Redesigning a minibinder for an epimerase/dehydratase domain

The target was an NAD-dependent epimerase/dehydratase domain-containing protein from the PVC group.

Target sequence: MQWEGFLSYRVKVAKAGEAYTVIGYKGKQVRDQIHSADVVAAFLEFAANPRCGEVYNLGGGRANSASVLECLERLGDLLGRKVAWAYQEQARVGDHICYITNMAKFRRDFPNWRMEWSLERILRRMTLGEG

Starting minibinder: QIVEEFARRASKLKPRVRDKLRRLARFLDEGEGSREELLDYFEELIKDSDDEERLELLKAFAEMLALFIRRNYGFPRGEVYIRRDDGGVTLVFR

Modelled complex:
Amino acid sequence: MQWEGFLSYRVKVAKAGEAYTVIGYKGKQVRDQIHSADVVAAFLEFAANPRCGEVYNLGGGRANSASVLECLERLGDLLGRKVAWAYQEQARVGDHICYITNMAKFRRDFPNWRMEWSLERILRRMTLGEG
Amino acid sequence: QIVEEFARRASKLKPRVRDKLRRLARFLDEGEGSREELLDYFEELIKDSDDEERLELLKAFAEMLALFIRRNYGFPRGEVYIRRDDGGVTLVFR
Repeated sequence: MQWEGFLSYRVKVAKAGEAYTVIGYKGKQVRDQIHSADVVAAFLEFAANPRCGEVYNLGGGRANSASVLECLERLGDLLGRKVAWAYQEQARVGDHICYITNMAKFRRDFPNWRMEWSLERILRRMTLGEG
Repeated sequence: QIVEEFARRASKLKPRVRDKLRRLARFLDEGEGSREELLDYFEELIKDSDDEERLELLKAFAEMLALFIRRNYGFPRGEVYIRRDDGGVTLVFR
């Protein structure tokens, strides 16, 4: 099980020079990403001022989101070559075109939390080993 | 103690992850350092971890954090855990 979800698989395929299979939604499905260090920072903000009975969703939000095709393009830019892909039209059962975490509740209650790992920084770390 | 809670939950962790979390648990039990120092320590722990190790570290940290919160803020029945859904993490405290 991988923390960054499908990002790790996309990076693996792109680094191998293989074609990535884009499934459904014309490759325009969007997901946000959050680095584990940013999740721990959020947990520490919560521990300093805990709110019993609350549920908080943690994710990268709109700022840290990309479509499948945008992600492949960014990977290609980082690798210095185009990432090949092939399209398969039939979407998986239960897939949704857009999942972006609504961070508004968490940011309102914990305004000192800052996301330090942009999507670009995450992708650079996964492809180039940069920190 | 957080160290004792770690021992109860450590049985399924990879050795490298167990060692990293044992050091983290001692840090929490001793009550030393700032939040900034703890973040730096956690970032050092994940520096050479793969994705699976990072998830295990985060899950174990959430469990230790629940114990820390109960002890320090008087929430005797709170649990902190992680639900992974598509692209996100849900922090739940009840």

All structures and effects on binding described here came from evaluating computer-modelled interfaces, not from measurement.

The first trial, E43->L/V89->I in the binder, was predicted to be beneficial. In the binder's third helix, leucine kept the glutamate's contact with target A37 and also reached W117. In its second strand, isoleucine preserved the packing on target W3 and the backbone hydrogen bond to target L58, while adding M1. Binder A62 also met target F43. Extra nonpolar contact plausibly helped, though neither replacement was tested alone. This design became the current lead.

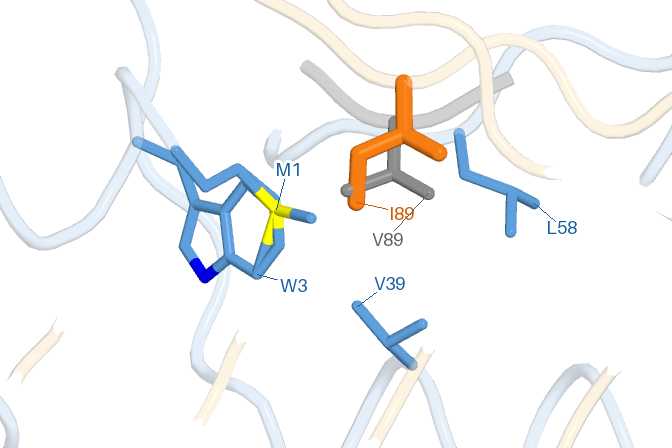
V89->I near target M1, W3, V39 and L58, with the old side chain in gray, the new one in orange and target residues in blue. Throughout, dashed lines are the polar contacts of just the one model drawn; some don't hold up in repeat predictions, and the text doesn't count them.

With F42->L/L55->I, computed binding went down sharply. The ring of F42, in the binder's third helix, had covered target S36, A37 and V40, whereas the smaller leucine reached only V40. In the fourth helix, position 55 traded target W3 for M1, and binder L43 lost target W117. Thinner packing at either site could account for the drop.

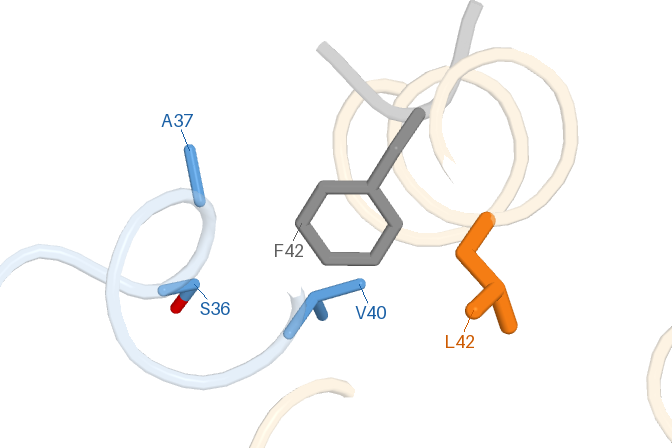
F42->L beside target S36, A37 and V40.

L39->H/L58->Y brought a large predicted loss. Histidine in the third helix retained target V40 and A41, added A37 and L44, and hydrogen-bonded to the A37 backbone. Tyrosine in the fourth helix exchanged target W3 for F43. Meanwhile, binder F42 lost target S36 and A37, and binder L43 lost target W117. The new rings may have made their contacts at their neighbors' expense.

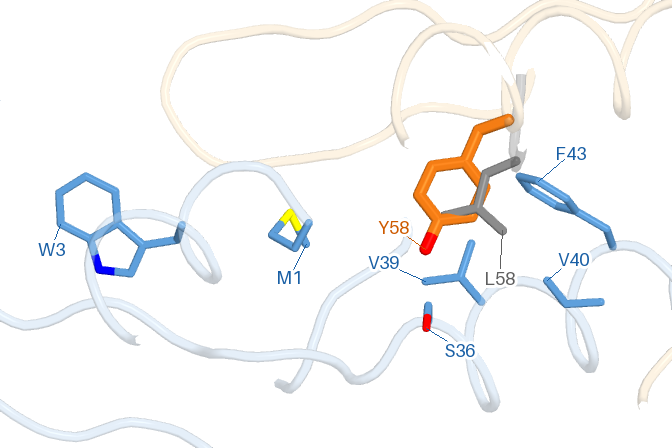
L58->Y among target M1, W3, S36, V39, V40 and F43.

The pair L38->S/F93->W came out far behind in the prediction. Binder L38, in the third helix, had rested on target L44. Binder F93, in the second strand, had lain against target F46 and C52 while its backbone paired with G53 and E54. The variant could not be placed reliably on the target, so there were no new contacts to show whether shrinking one side chain or enlarging the other mattered more.

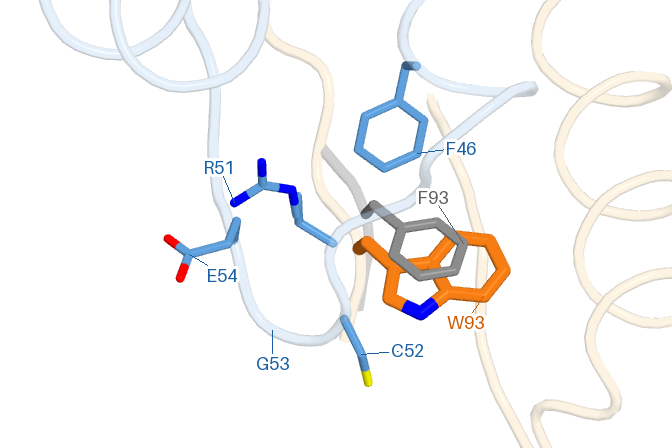
F93->W with target F46, R51, C52, G53 and E54.

D51->H/G87->W was predicted to be deleterious. In the fourth helix, histidine removed a negative charge near target E4 and kept a hydrogen bond to the G5 backbone, but gave up the one to S8. The loop tryptophan packed against target H96 and Y99, where glycine had offered little. That gain may not have offset the missing hydrogen bond and the separation of binder L55 from target W3.

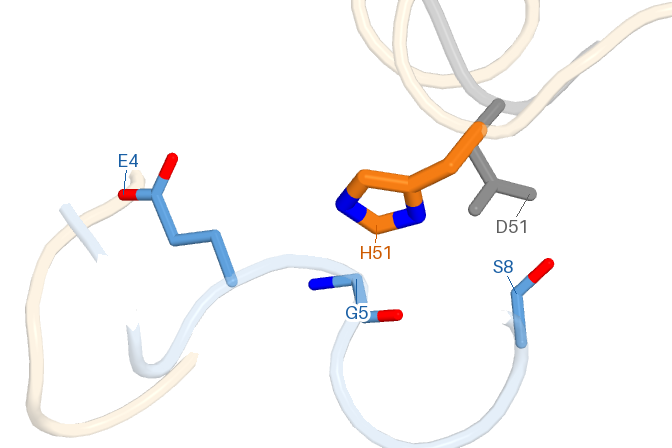
D51->H near target E4, G5 and S8.

Computed binding fell steeply with K47->I/L58->E. Position 47, in the third helix, only grazed target R125 before and after. Glutamate at 58 hydrogen-bonded to target S36 but lost the leucine's contact with W3, and the backbone bond from binder F93 to target E54 disappeared. A charge beside nonpolar target V39 was probably costly, although the paired replacement left the cause uncertain.

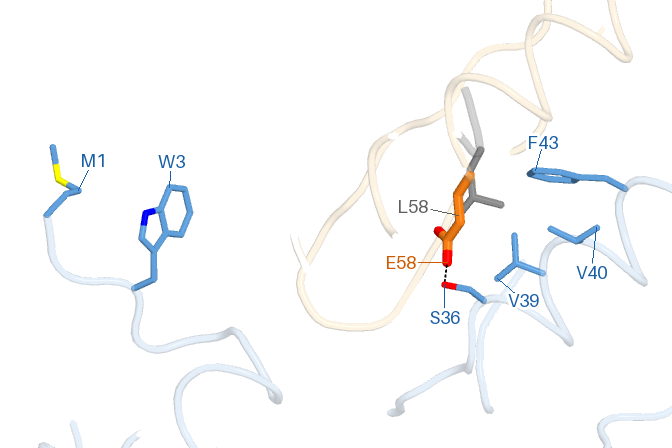
L58->E among target M1, W3, S36, V39, V40 and F43.

Next, L55->Q/L91->R gave a predicted loss. Glutamine merely brushed target W3, where leucine had packed. Binder L91, in the second strand, had touched target F43 and L58 and paired with the Y56 backbone, but arginine held no lasting contact. The binder shifted, and its E79 formed a backbone bond to target E54. Polar side chains seemed poorly suited to these hydrophobic surfaces.

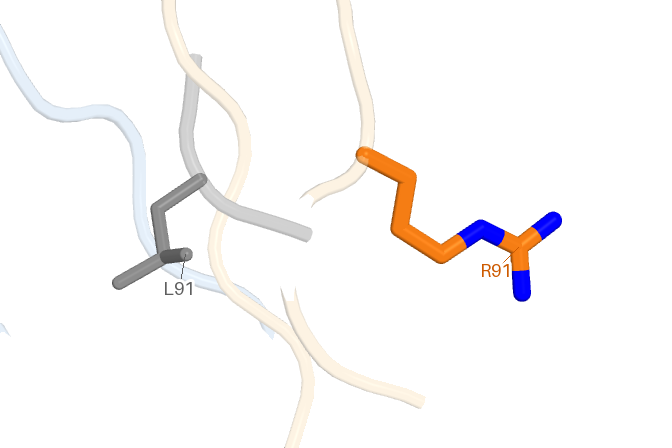
L91->R, with the old binder laid onto the new pose and no target residue near enough to draw.

L43->S/L55->I was predicted to be strongly deleterious. The two binder leucines had covered target A37 and W117, and target W3, respectively, and no dependable bound arrangement emerged without them. Serine offers little nonpolar surface, and isoleucine branches closer to the backbone than leucine. L55->I had now appeared in two large losses, but never by itself.

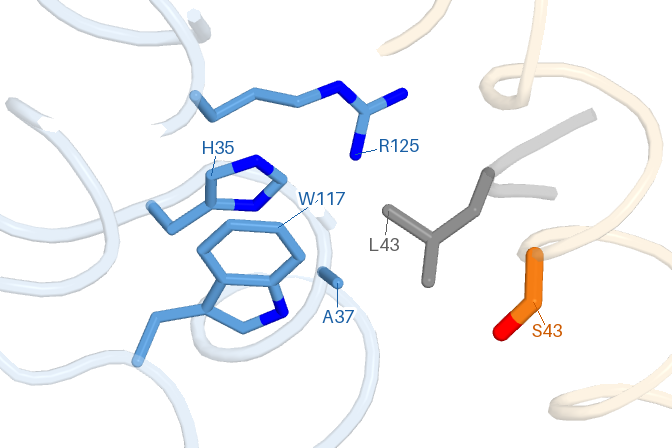
L43->S with target H35, A37, W117 and R125.

The single replacement D85->T came out ahead in the prediction. This binder loop aspartate had only skimmed target Y99, and threonine made no consistent contact at all, so the contacts did not explain the gain. T85 joined L43 and I89 in the current lead.

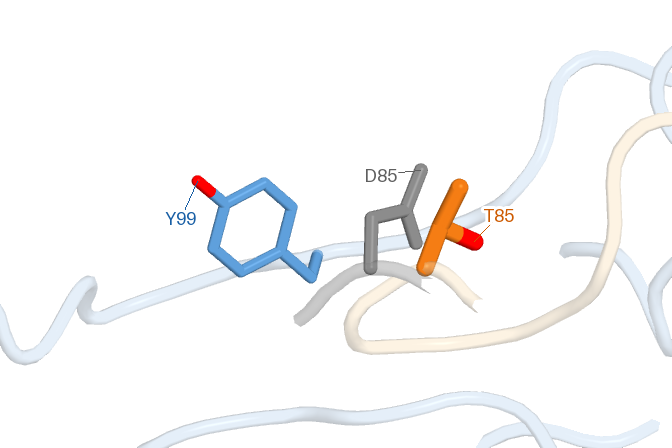
D85->T near target Y99.

R71->E/D86->P was predicted to be neutral. Position 71, in the fourth helix, had no stable target contact with either charge. In the loop, D86 had formed a salt bridge with target R31, while proline leaned on Y99 instead. One interaction may have compensated for the other. The pair was not kept.

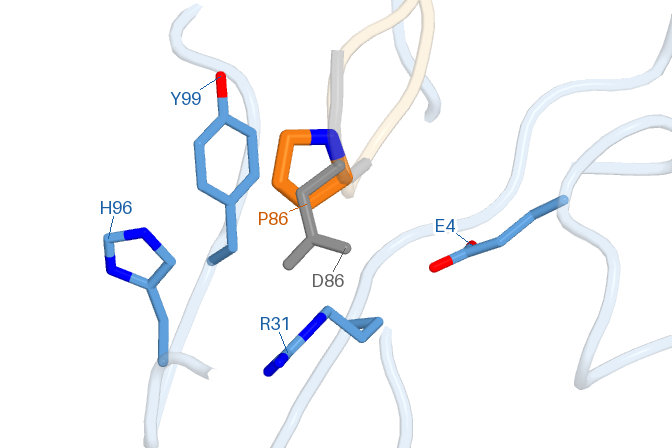
D86->P with target E4, R31, H96 and Y99.

L38->Q/K47->Y produced a large predicted loss. Binder L38 had packed against target L44 and binder K47 had scarcely reached target R125, but the variant had no trustworthy pose to compare. Both designs with a polar residue at 38 had ended this way, suggesting a need for hydrophobic contact there, though each carried a second replacement.

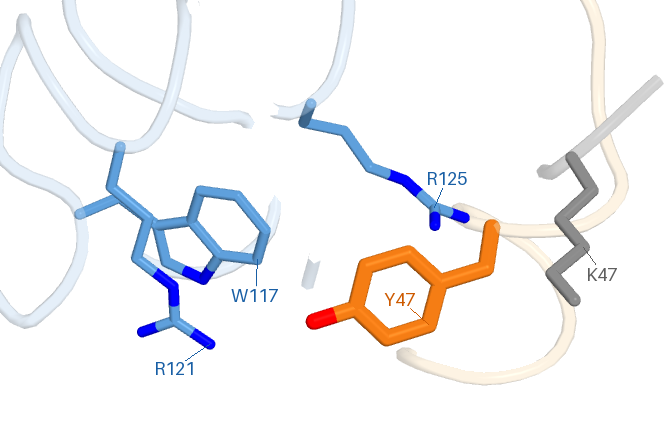
K47->Y near target W117, R121 and R125.

F93->L alone sent computed binding far down. Leucine still touched target F46, R51 and C52, and even added P50. However, the backbone hydrogen bond to target G53 vanished, and binder I89 lost its packing on target L58. Since the tryptophan variant had also fared badly, phenylalanine's particular size and flat shape may be what seats this strand.

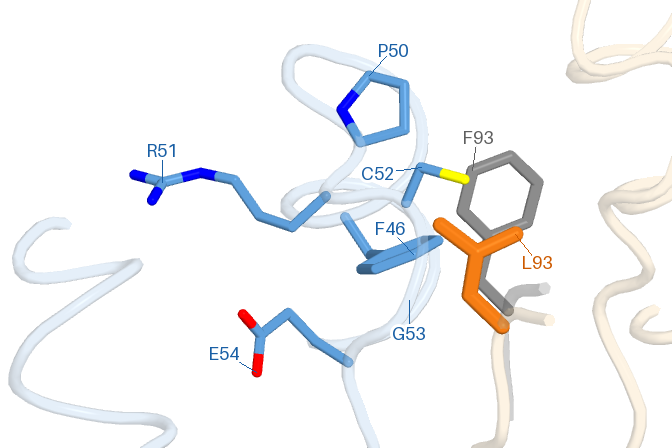
F93->L beside target F46, P50, R51, C52, G53 and E54.

L43->R finished far behind the current lead in the prediction. Arginine lost target A37 and hardly met W117, while binder F42 also came off A37. New interactions elsewhere, including a salt bridge from binder R54 to target E4, did not make up the difference. Together with the glutamate and serine versions, this pointed to a preference for a nonpolar side chain at 43.

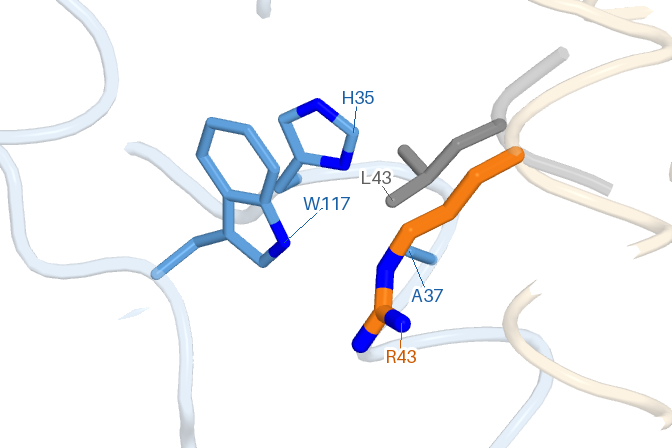
L43->R with target H35, A37 and W117.

With F42->Y/D86->P, computed binding went up. Tyrosine preserved the ring's packing on target S36, A37 and V40 and added a hydrogen bond to S36. Proline again swapped the salt bridge to target R31 for contact with Y99. Its earlier appearance in a neutral pair made tyrosine the likelier contributor, without isolating it. Both entered the current lead.

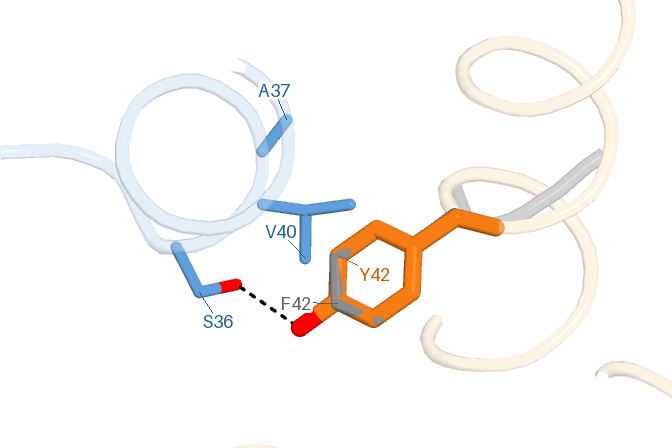
F42->Y beside target S36, A37 and V40.

K47->R left computed binding about the same. Lysine had made no persistent contact in the current lead, and arginine brought its positive charge near target R125. Elsewhere, binder R35 gained a hydrogen bond to the target A41 backbone, and binder R84 lost target M1. Any repulsion was apparently small or offset, and lysine stayed.

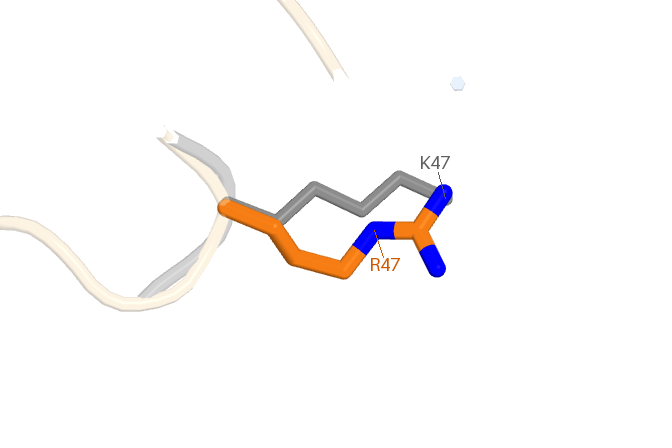
K47->R, with no target residue close enough to be drawn.

L39->W was predicted to be highly deleterious. Leucine had sat against target V40 and A41, whereas tryptophan kept A41 but left V40 for E116. Binder L43 also lost target A37, although binder L28 picked up target L44. As in the histidine variant, a ring at 39 may have disturbed the packing farther along the helix.

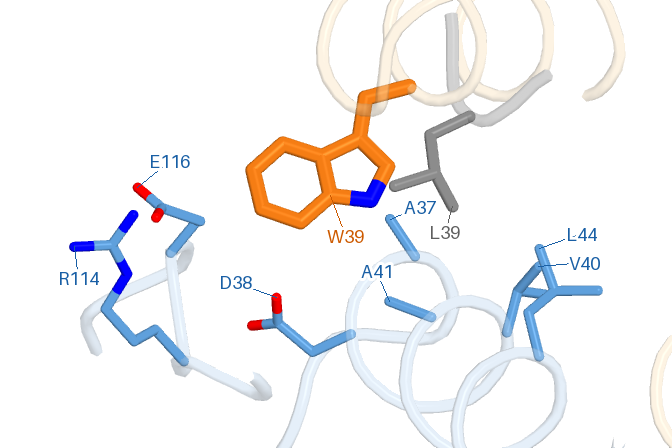
W39 and the leucine it replaced in L39->W, near target A37, V40, A41, L44 and E116.

E52->K/F61->M, both in the fourth helix, yielded a predicted gain. Lysine dropped the glutamate's hydrogen bond to the target M1 backbone, and methionine kept target V40 and F43 but released L44. Around target A47, binder F68 gained packing and Y73 a hydrogen bond, while I69 lost contact. Binder L91 also left target F43. The helix may have settled more favorably, but these mixed changes gave no clear explanation. Both replacements were carried into the current lead.

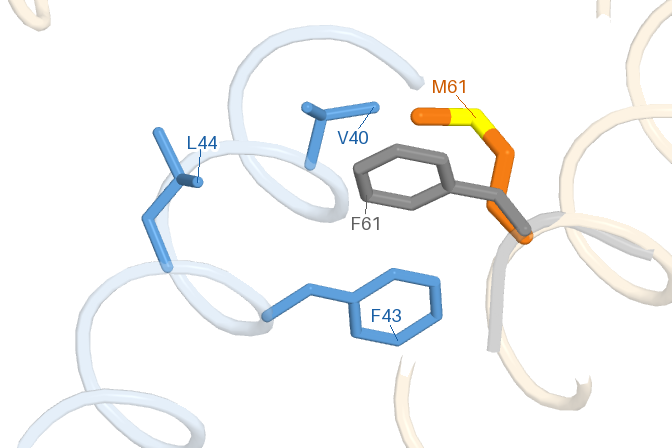
F61->M with target V40, F43 and L44.

T90->Q came out level in the prediction. Glutamine in the second strand maintained threonine's hydrogen bond to target N57 and added packing on V55, while binder L91 regained target F43. Either polar side chain appeared to serve, and threonine was retained.

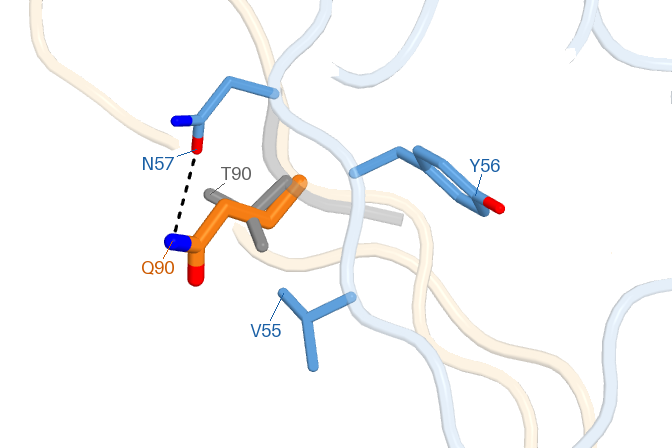
T90->Q beside target V55, Y56 and N57.

L65->M was predicted to be neutral. In the fourth helix, methionine kept leucine's contacts with target F43 and A47 and extended to F46. Its greater flexibility may have cancelled the benefit of that reach, and the current lead was unchanged.

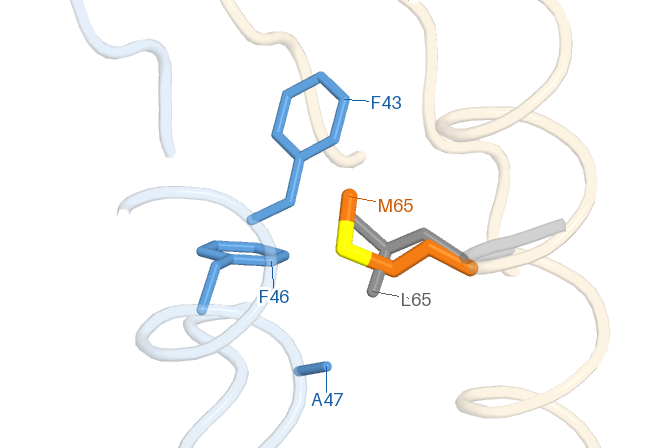
L65->M near target F43, F46 and A47.

The best design overall carried F42->Y/E43->L/E52->K/F61->M/D85->T/D86->P/V89->I and came out far ahead of the starting minibinder in the prediction.

Final sequence: QIVEEFARRASKLKPRVRDKLRRLARFLDEGEGSREELLDYYLELIKDSDDKERLELLKAMAEMLALFIRRNYGFPRGEVYIRRTPGGITLVFR

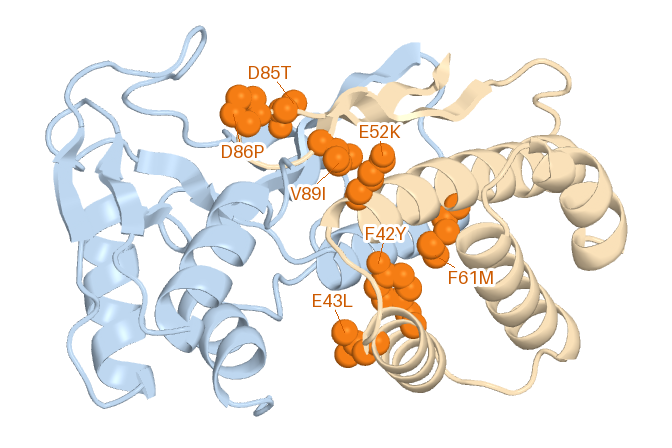
The whole final complex, with the target in pale blue, the binder in pale orange and side chains that differ from the start as orange spheres.

For this target, the predictions favored closely fitted hydrophobic packing along its helix from S36 to A47 and on W3 and W117. On the binder, that meant leucines at 38, 39, 43, 55 and 58, and an aromatic ring at 42, where tyrosine could also hydrogen-bond to target S36. Methionine at 61 and either leucine or methionine at 65 suited the surface around target F43.

They also favored a binder strand paired with the target backbone at G53, E54, Y56 and L58, carrying isoleucine at 89, a hydrogen-bonding side chain at 90, leucine at 91 and phenylalanine at 93. The clearest things to avoid in the binder, each tested alone, were tryptophan at 39, arginine at 43 and leucine at 93. Paired trials also argued, less directly, against polar or charged residues at 38, 55, 58 and 91. Added contacts did not by themselves improve computed binding, especially when established packing or backbone pairing was lost along the way.